Q: The target is the cell division protein FtsK: MITTETTHSLIEHYYEKVKCFVMQSETTSLYKIDREFQVGYVVAAFIIDRLENDGVISPYETCMPRKVLMRCNNEEKTI

The starting antibody Fv is: VH: EVQLVESGGGLVQPGRSLRLSCTASGFDISGGQTDWVRQAPGKGLEWVAEIYAEQNNYHTEYAESVKGRFTISRDDSKSIVYLQMNSLRTEDTALYYCTRYLLPPDDGYDNEPPEVWGKGTTVTVSS VL: DIQMTQSPSSVSASVGDRVTITCRASQSISSFLNWYQQKPGKAPKLLIYKASNLQSGVPSRFSGSGSGTDFTLTISSLQPEDFASYFCQQLWSSPWTFGGGTKVEME

Structure prediction before any mutation:
């Protein structure tokens, strides 16, 4: 069922796009994701939490960037 | 300095309309999500509405208490977000804040950007 | 809508006291909870995001804990500038509801 609860719909819509974008760099952060996709801090925070849970990025450490632990295939493109 | 400035508040009778504006100073509001939050006198905070950026098709969401009566919109060329409030009721009386966190330059740290809140604009709905 | 029940509604405390404030969500919100401080006549200020992460520039005497439905904000040694109101907000599902607030005031 597709809902009009759009914050979660934005999370689902953007997750794979963000994941591929993140995998193109060695580090990432909440504001780097939000700057690229302009989804706001709530959506970006959900996505970064899921990326961490999926093993894509390193756990949060105060004042440290998130290290990217996986690579996307080179032919993938962000929208 | 970085600020959000709300304007457009005032005293109105029930059933009338007002339009609030949220204007950014010292940064460009157009690149992200903006929210309206209100606080009735002596009460807690209530989220009202949000609008997303152009690449999110300007998606909007509303609290149930205002849905159908309030409309959030934005004019990115002017760096302004609006809240059109129609069919105002006495329970809409509150101090209205707009909020937005800043997108700092990428310095390689996963820091939470600072949230920016305006000082609020007062809406009083009274006979 | 997710209800946020915040307690106590007020607490009288002295400088140096340990203050504990709780929020309970009507359903699991994982760790998607923020804590705000609000002083009279001022806008709210973010203290803690995602339940336990200290916002930049916030003193280390503030800490947050919890996940699921039960969350706690602790001030380990109250300072004069900490007399204010405190609010939690859930960020799991819109509408982004706030707790009712806790006023921390001088004894």
């Amino acid at each position: 069922m597709i809902t009009t609860e759009t914050t979660h719909s934005l999370i689902e819509h953007y997750y794979e796009k963000v994941k591929c974008f993140v995998m193109q760099s060695e580090t990432t952060s909440l504001y780097k994701i939000d700057r690229e996709f302009q989804v706001g801090y709530v959506v970006a925070a959900f996505i970064i939490d899921r990326l961490e849970n999926d093993g894509v990025i390193s756990p949060y450490e105060t004042c440290m960037p998130r290290k990217v632990l996986m690579r996307c295939n080179n032919e993938e493109k962000t929208i | 300095e970085v600020q959000l400035v709300e304007s457009g508040g005032g005293l109105v009778q029930p059933g009338r309309s007002l339009r609030l504006s949220c204007t950014a100073s010292g940064f460009d509001i157009s690149g992200g999500q903006t929210d309206w939050v209100r606080q009735a006198p002596g009460k807690g905070l209530e989220w009202v509405a949000e609008i997303y950026a152009e690449q999110n098709n300007y998606h909007t969401e509303y609290a149930e208490s205002v849905k159908g009566r309030f409309t959030i919109s934005r004019d990115d060329s002017k760096s302004i977000v609006y809240l059109q409030m129609n069919s105002l009721r006495t329970e809409d009386t509150a101090l209205y804040y707009c909020t937005r966190y800043l997108l700092p330059p990428d310095d390689g740290y996963d820091n939470e950007p600072p949230e920016v809140w305006g000082k609020g604009t007062t809406v009083t709905v009274s006979s | 809508d997710i209800q946020m029940t915040q307690s106590p509604s007020s607490v009288s405390a002295s400088v140096g006291d340990r203050v504990t404030i709780t929020c309970r969500a009507s359903q699991s919100i994982s760790s998607f909870l923020n804590w705000y401080q609000q002083k009279p006549g001022k806008a709210p200020k973010l203290l803690i995001y995602k339940a336990s992460n200290l916002q930049s520039g916030v003193p280390s005497r503030f800490s947050g804990s919890g996940s699921g439905t039960d969350f706690t904000l602790t001030i380990s040694s109250l300072q004069p500038e900490d007399f204010a109101s405190y609010f939690c907000q859930q960020l799991w599902s819109s509408p982004w509801t706030f707790g009712g607030g806790t006023k921390v005031e001088m004894e």

A: All structures and binding outcomes here are computed predictions, and none comes from a laboratory measurement.

Q: The first step is H:N111D/L:W92L, with H: and L: marking the heavy and light chains, target residues unprefixed, and each chain numbered sequentially. H:N111 in CDR-H3 grazes Y31, while L:W92 in CDR-L3 rests against F46 and hydrogen-bonds to H8 through its backbone. What happens?

A: The variant is predicted to bind worse than the start, so it is dropped. Its placement on FtsK is too uncertain to describe new contacts, and either substitution could be responsible.

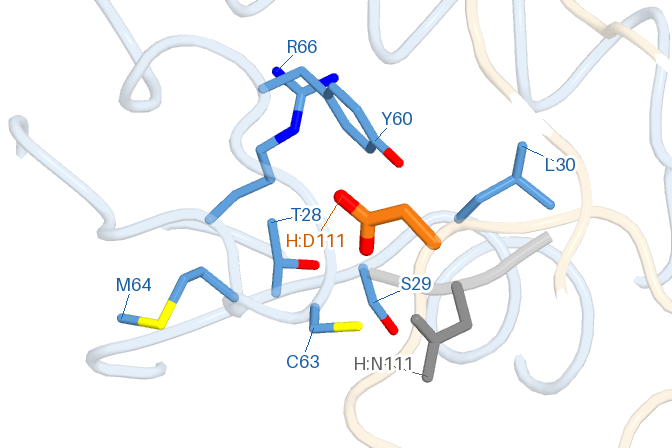
H:N111D is overlaid on the earlier design's pose, with the old side chain gray, the new one orange, and target residues including L30, Y60 and R66 blue. The close-ups each come from a single predicted structure, whose polar contacts are dashed; a bond that most other predictions lack is treated as absent in the text.

Q: What about H:A53D/H:Y101W? H:A53 in CDR-H2 touches Q38. H:Y101 in CDR-H3 lies against G40 and Y41, hydrogen-bonding to D34 and the Y41 backbone.

A: The modelled interaction gets weaker, and the start is retained. No reliable pose emerges. An added charge or a bulkier ring lacking tyrosine's hydroxyl might fit poorly, but their effects cannot be separated.

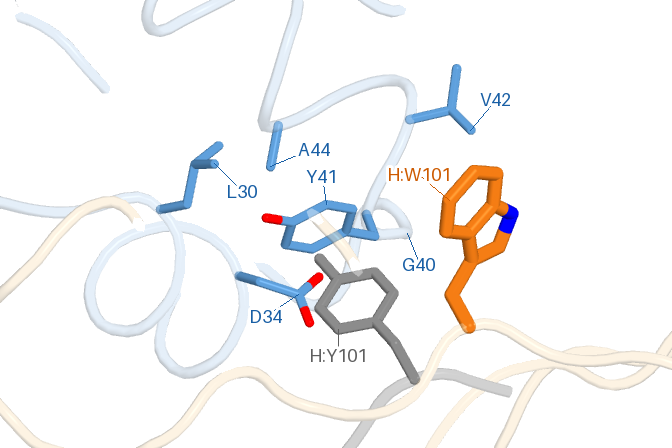
H:Y101W is shown with target residues including D34, G40 and Y41.

Q: How does L:W92L fare alone, replacing the tryptophan that meets F46 and H8?

A: It is predicted to diminish binding and is discarded. Again the pose is uncertain, though leucine plausibly cannot replace the broad ring against F46. This substitution could account for the first step's result, leaving the effect of H:N111D open.

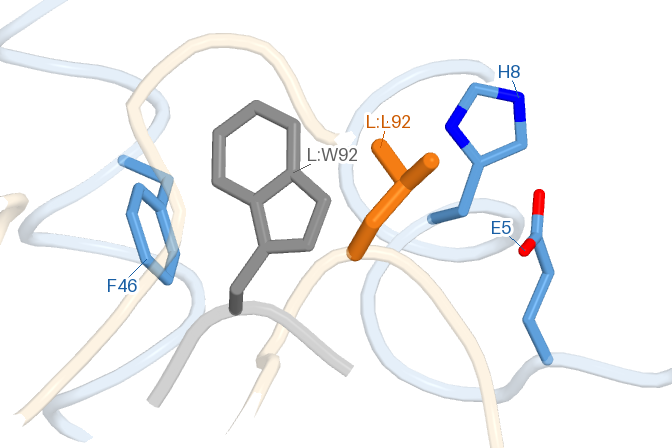
L:W92L is shown with E5, H8 and F46.

Q: Next is H:L103I/L:F32W. H:L103 in CDR-H3 contacts D34, and L:F32 in CDR-L1 sits against the helical residues A45, F46 and D49. What is the prediction?

A: This pair is predicted to bind far better and becomes the best design so far. H:I103 reaches Y31 as well as D34, and L:W32 keeps the phenylalanine's partners. Meanwhile H:Y101 loses its G40 contact and its hydrogen bonds to D34 and Y41. The larger ring may cover the helix more fully, and isoleucine's branching may fit more snugly, but neither can be credited alone.

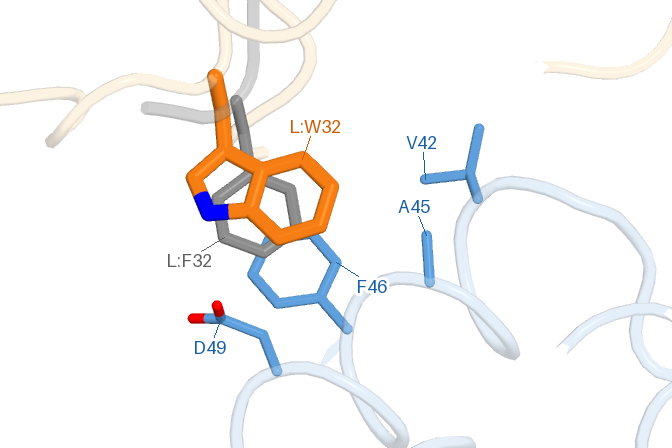
L:F32W is shown with V42, A45, F46 and D49.

Q: In that design, H:N111 hydrogen-bonds to Y60 and, through its backbone, to Y31. H:P114, also in CDR-H3, has no lasting target contact. What does H:N111D/H:P114E do?

A: It is predicted to boost binding, and both substitutions carry forward. H:D111 forms a salt bridge with R66, nestles against L30 and Y60, and hydrogen-bonds to Y41 through its backbone. H:E114 finds no steady partner.

Nearby, H:Y101 gains V42 and H:I103 gains L30, while H:P104 eases off Y31 and H:D110 lets go of L30 and R66. Pairing an acid with R66 is a plausible explanation, although removing a proline could also help the loop settle.

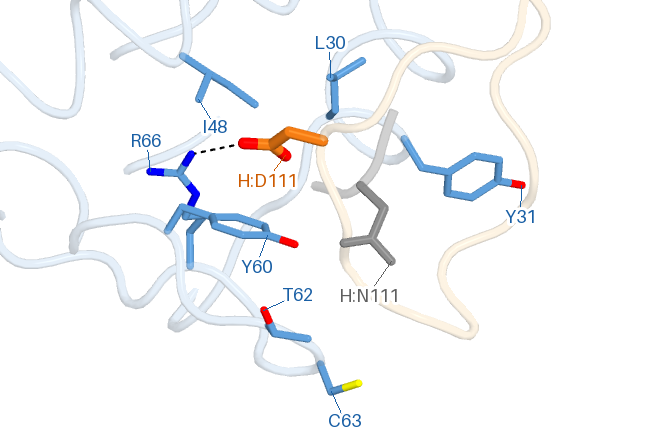
H:N111D is shown with target residues including L30, Y31, Y60 and R66.

Q: H:P104 in CDR-H3 now only brushes Y31. How does H:P104Y compare?

A: Predicted binding is about the same, so proline stays. Tyrosine also just brushes Y31, while H:Q33 gains contact with V42 and H:D111 loses L30. The ring apparently finds little surface to cover.

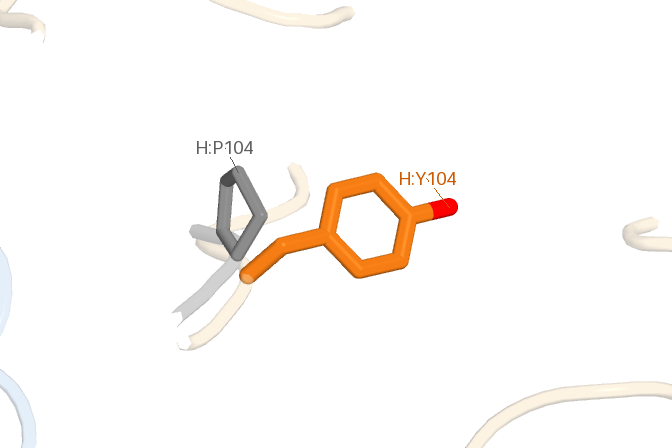
H:P104Y is shown with no target residue close enough to draw.

Q: And L:Y49W, at a framework position in marginal contact with Y41?

A: The modelled interaction hardly changes, and the substitution is left behind. Tryptophan's contact with Y41 is just as marginal, which may explain why its size adds nothing. A hydrogen bond appears between H:D110 and Y60 without evident benefit.

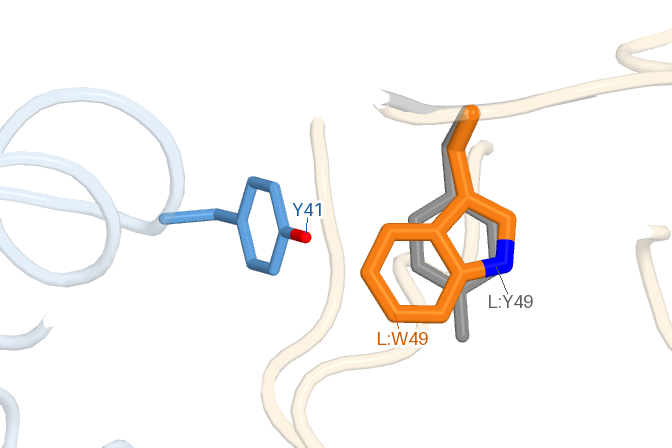
L:Y49W is shown with Y41.

Q: H:Q55 in CDR-H2 hydrogen-bonds to the E36 backbone and leans on F37. What comes of H:Q55L?

A: It is predicted to bind about equally well, and glutamine remains. Leucine gives up the E36 bond but contacts F37 and Q38, and its backbone hydrogen-bonds to Y14. The gains and losses may simply balance.

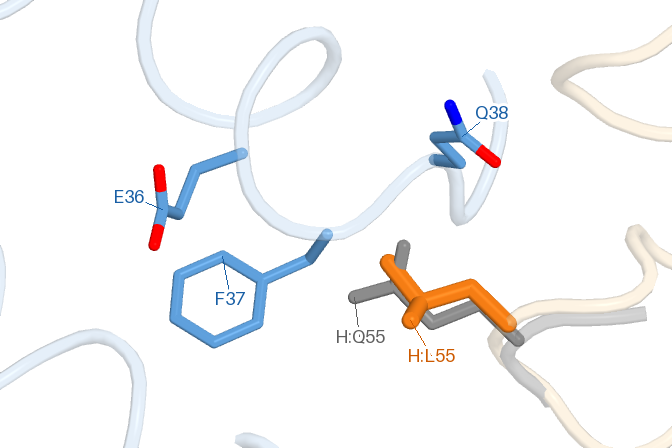
H:Q55L is shown with E36, F37 and Q38.

Q: H:D111G removes the side chain that meets L30, Y60 and R66. How does the design respond?

A: It is predicted to bind worse than the best design so far, which stands. Glycine retains only a faint contact with Y41. H:D110 takes over the R66 salt bridge and engages L30, but H:I103 loses L30, and a hydrogen bond between the backbones of H:G32 and Q38 disappears. The neighbouring acid seems an incomplete substitute.

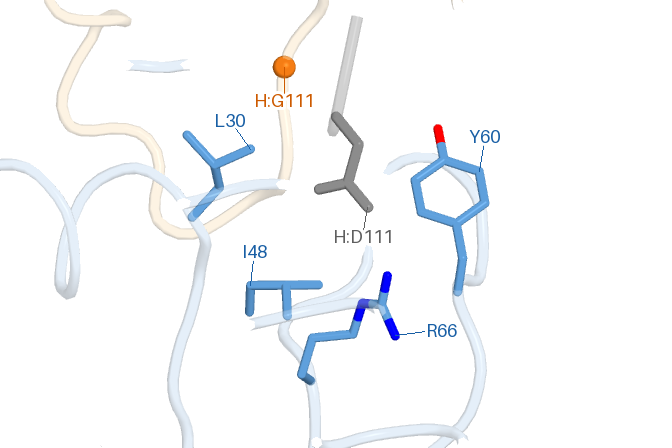
H:D111G is shown with L30, I48, Y60 and R66.

Q: L:S94 in CDR-L3 touches T6, in a loop near the start of the target chain. What is the effect of L:S94L?

A: Predicted binding stays roughly level, so serine is retained. Leucine contacts H8 instead of T6, and H:D110 picks up a hydrogen bond to Y60. Trading one loop contact for another appears to bring no net gain.

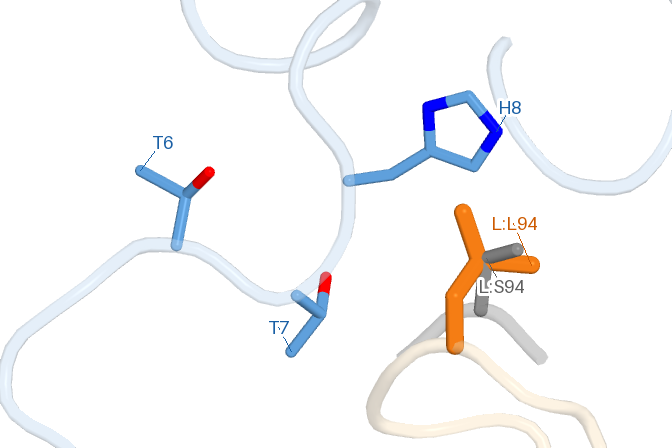
L:S94L is shown with T6, T7 and H8.

Q: H:D111L swaps the aspartate that pairs with R66 and touches L30 and Y60 for a nonpolar residue of similar shape. What then?

A: The modelled interaction weakens, so leucine is not kept. It scarcely reaches L30, and H:D110 again pairs with R66. The bond from H:G32 to Q38 goes, as does the contact of H:Y101 with V42. Together with glycine, this suggests that the charge matters and bulk alone cannot replace it.

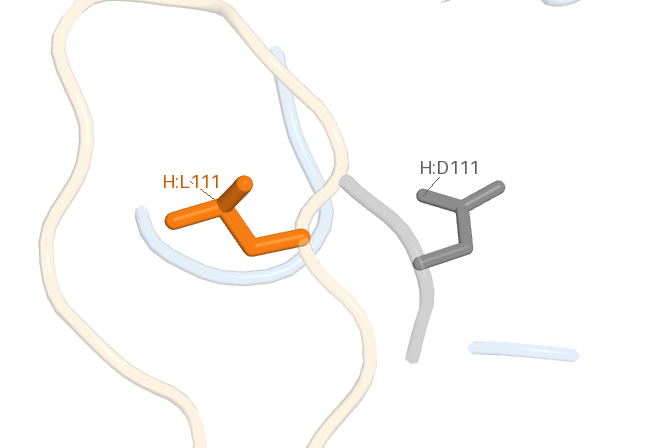
H:D111L is shown with the old binder overlaid on the new pose and no target residue near enough to draw.

Q: Now consider H:P113A/L:W32I. H:P113 in CDR-H3 rests on Y41, and L:W32 covers A45, F46 and D49. What follows?

A: The pair is predicted to diminish binding greatly and is dropped. H:A113 still meets Y41, but L:I32 merely skims D49. H:Q55 gains Q38, while H:G32 loses its bond there and H:D111 loses L30. Uncovering the helix is a likely cost, though alanine may also loosen CDR-H3.

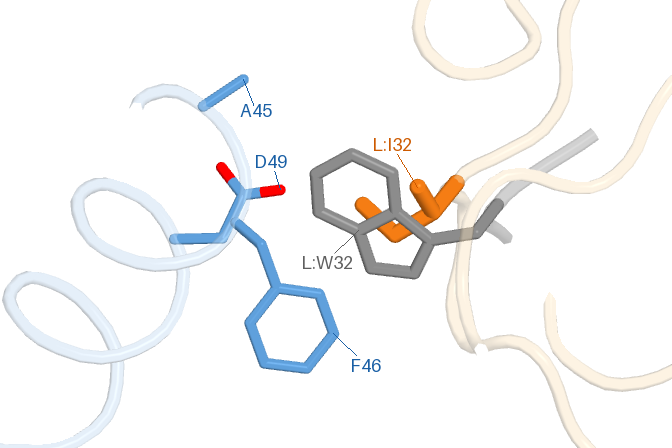
L:W32I is shown with A45, F46 and D49.

Q: H:G108 in CDR-H3 makes only glancing contact with C63. How does H:G108M turn out?

A: There is little change in predicted binding, and glycine stays. Methionine engages C63 no more closely, and H:D111 loses its L30 contact. The long side chain seems to have no pocket to fill.

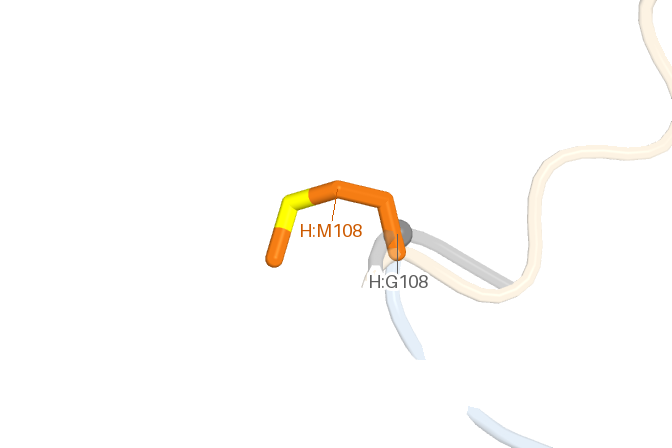
H:G108M is shown with no target residue within drawing range.

Q: What about H:A53N/L:W32R? H:A53 now just grazes Q38, while L:W32 lies across A45, F46 and D49.

A: The modelled interaction gets much weaker, and neither substitution is kept. H:N53 hydrogen-bonds to the Q38 backbone, and L:R32 forms a salt bridge with D49, keeping F46 but losing A45. Elsewhere, H:G32 loses its bond to Q38, and H:Y52 comes away from V39 and V43. The new polar contacts apparently do not repay the lost nonpolar ones, though either substitution could be the main cause.

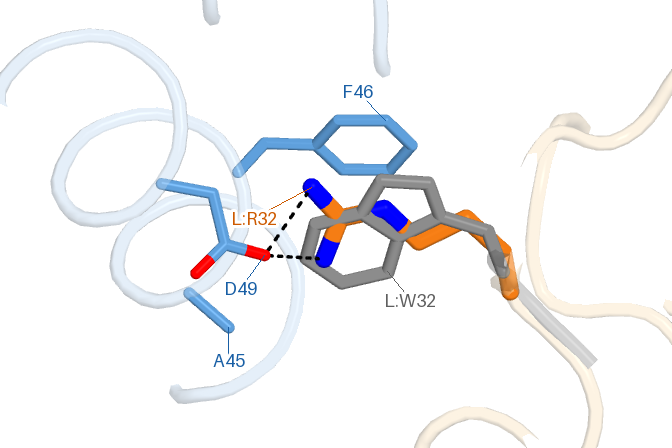
L:W32R is shown with A45, F46 and D49.

Q: And H:A53V alone, at that same alanine beside Q38?

A: It is predicted to bind far worse, so alanine remains. Valine presses against Q38 and H:H59 gains T6, but the backbone bond between H:G32 and Q38 is lost. Aspartate, asparagine and valine here all appear in variants with weaker predicted binding, suggesting that there is room only for a small residue, although only valine is tested alone.

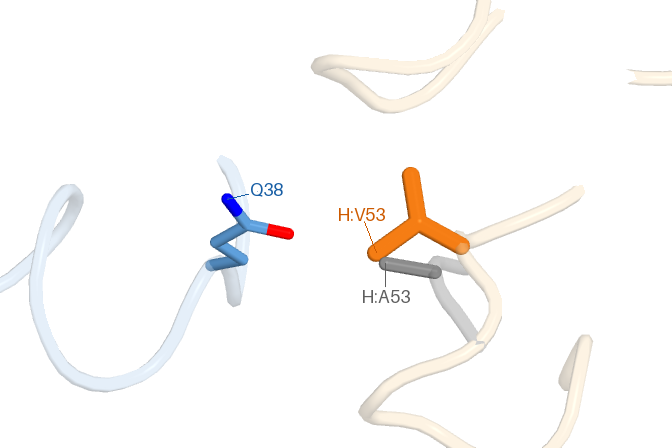
H:A53V is shown with Q38.

Q: H:D111E adds one carbon to the acid that meets L30, Y60 and R66 and whose backbone bonds to Y41. What is the result?

A: The modelled interaction gets stronger, and glutamate is kept. H:E111 preserves all those contacts, including the salt bridge, and L:S93 gains a hydrogen bond to the T7 backbone. The longer side chain may reach R66 more comfortably, but its unchanged partners do not themselves explain the gain.

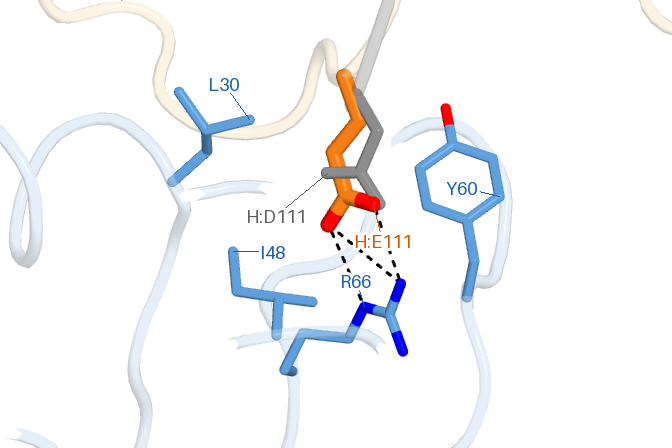
H:D111E is shown with L30, I48, Y60 and R66.

Q: Which design is best overall?

A: It carries H:L103I/H:N111E/H:P114E/L:F32W and is predicted to bind far better than the start, with a confidently modelled interface. Its sequence is: VH: EVQLVESGGGLVQPGRSLRLSCTASGFDISGGQTDWVRQAPGKGLEWVAEIYAEQNNYHTEYAESVKGRFTISRDDSKSIVYLQMNSLRTEDTALYYCTRYLIPPDDGYDEEPEEVWGKGTTVTVSS VL: DIQMTQSPSSVSASVGDRVTITCRASQSISSWLNWYQQKPGKAPKLLIYKASNLQSGVPSRFSGSGSGTDFTLTISSLQPEDFASYFCQQLWSSPWTFGGGTKVEME

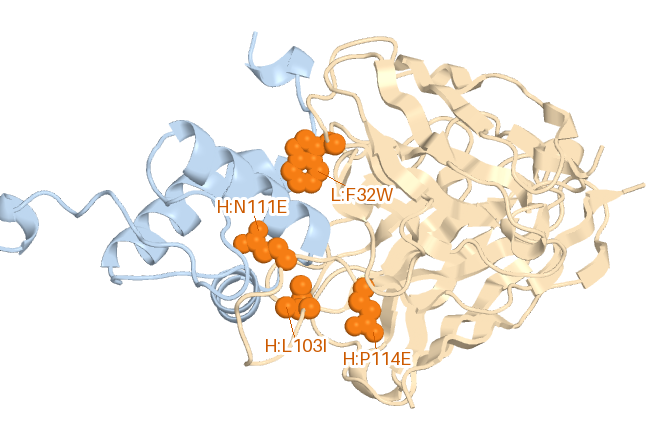
The final complex has the target in pale blue, the binder in pale orange, and side chains differing from the start as orange spheres.

Q: What does this target want from a binder?

A: The predictions favor an acid at H:111, with glutamate ahead of aspartate, pairing with R66 beside L30 and Y60. They also favor broad aromatic rings around F46: L:W92 on one hand, and L:W32, which also covers A45 and D49, on the other. The branched, nonpolar H:I103 meets L30, Y31, D34 and Y41, though its benefit is not separated from that of L:W32. H:Y101 and H:P113 also lie against Y41, while H:Y52, never substituted, contacts H8, L10, V39 and V43.

The predictions argue against enlarging H:A53, placing glycine or leucine at H:111, or reducing L:W92 to leucine. Isoleucine and arginine at L:32 look unfavorable too, though each is seen only with a second substitution. Extra bulk at the fringe, at H:104, H:108, L:49 or L:94, brings no predicted advantage.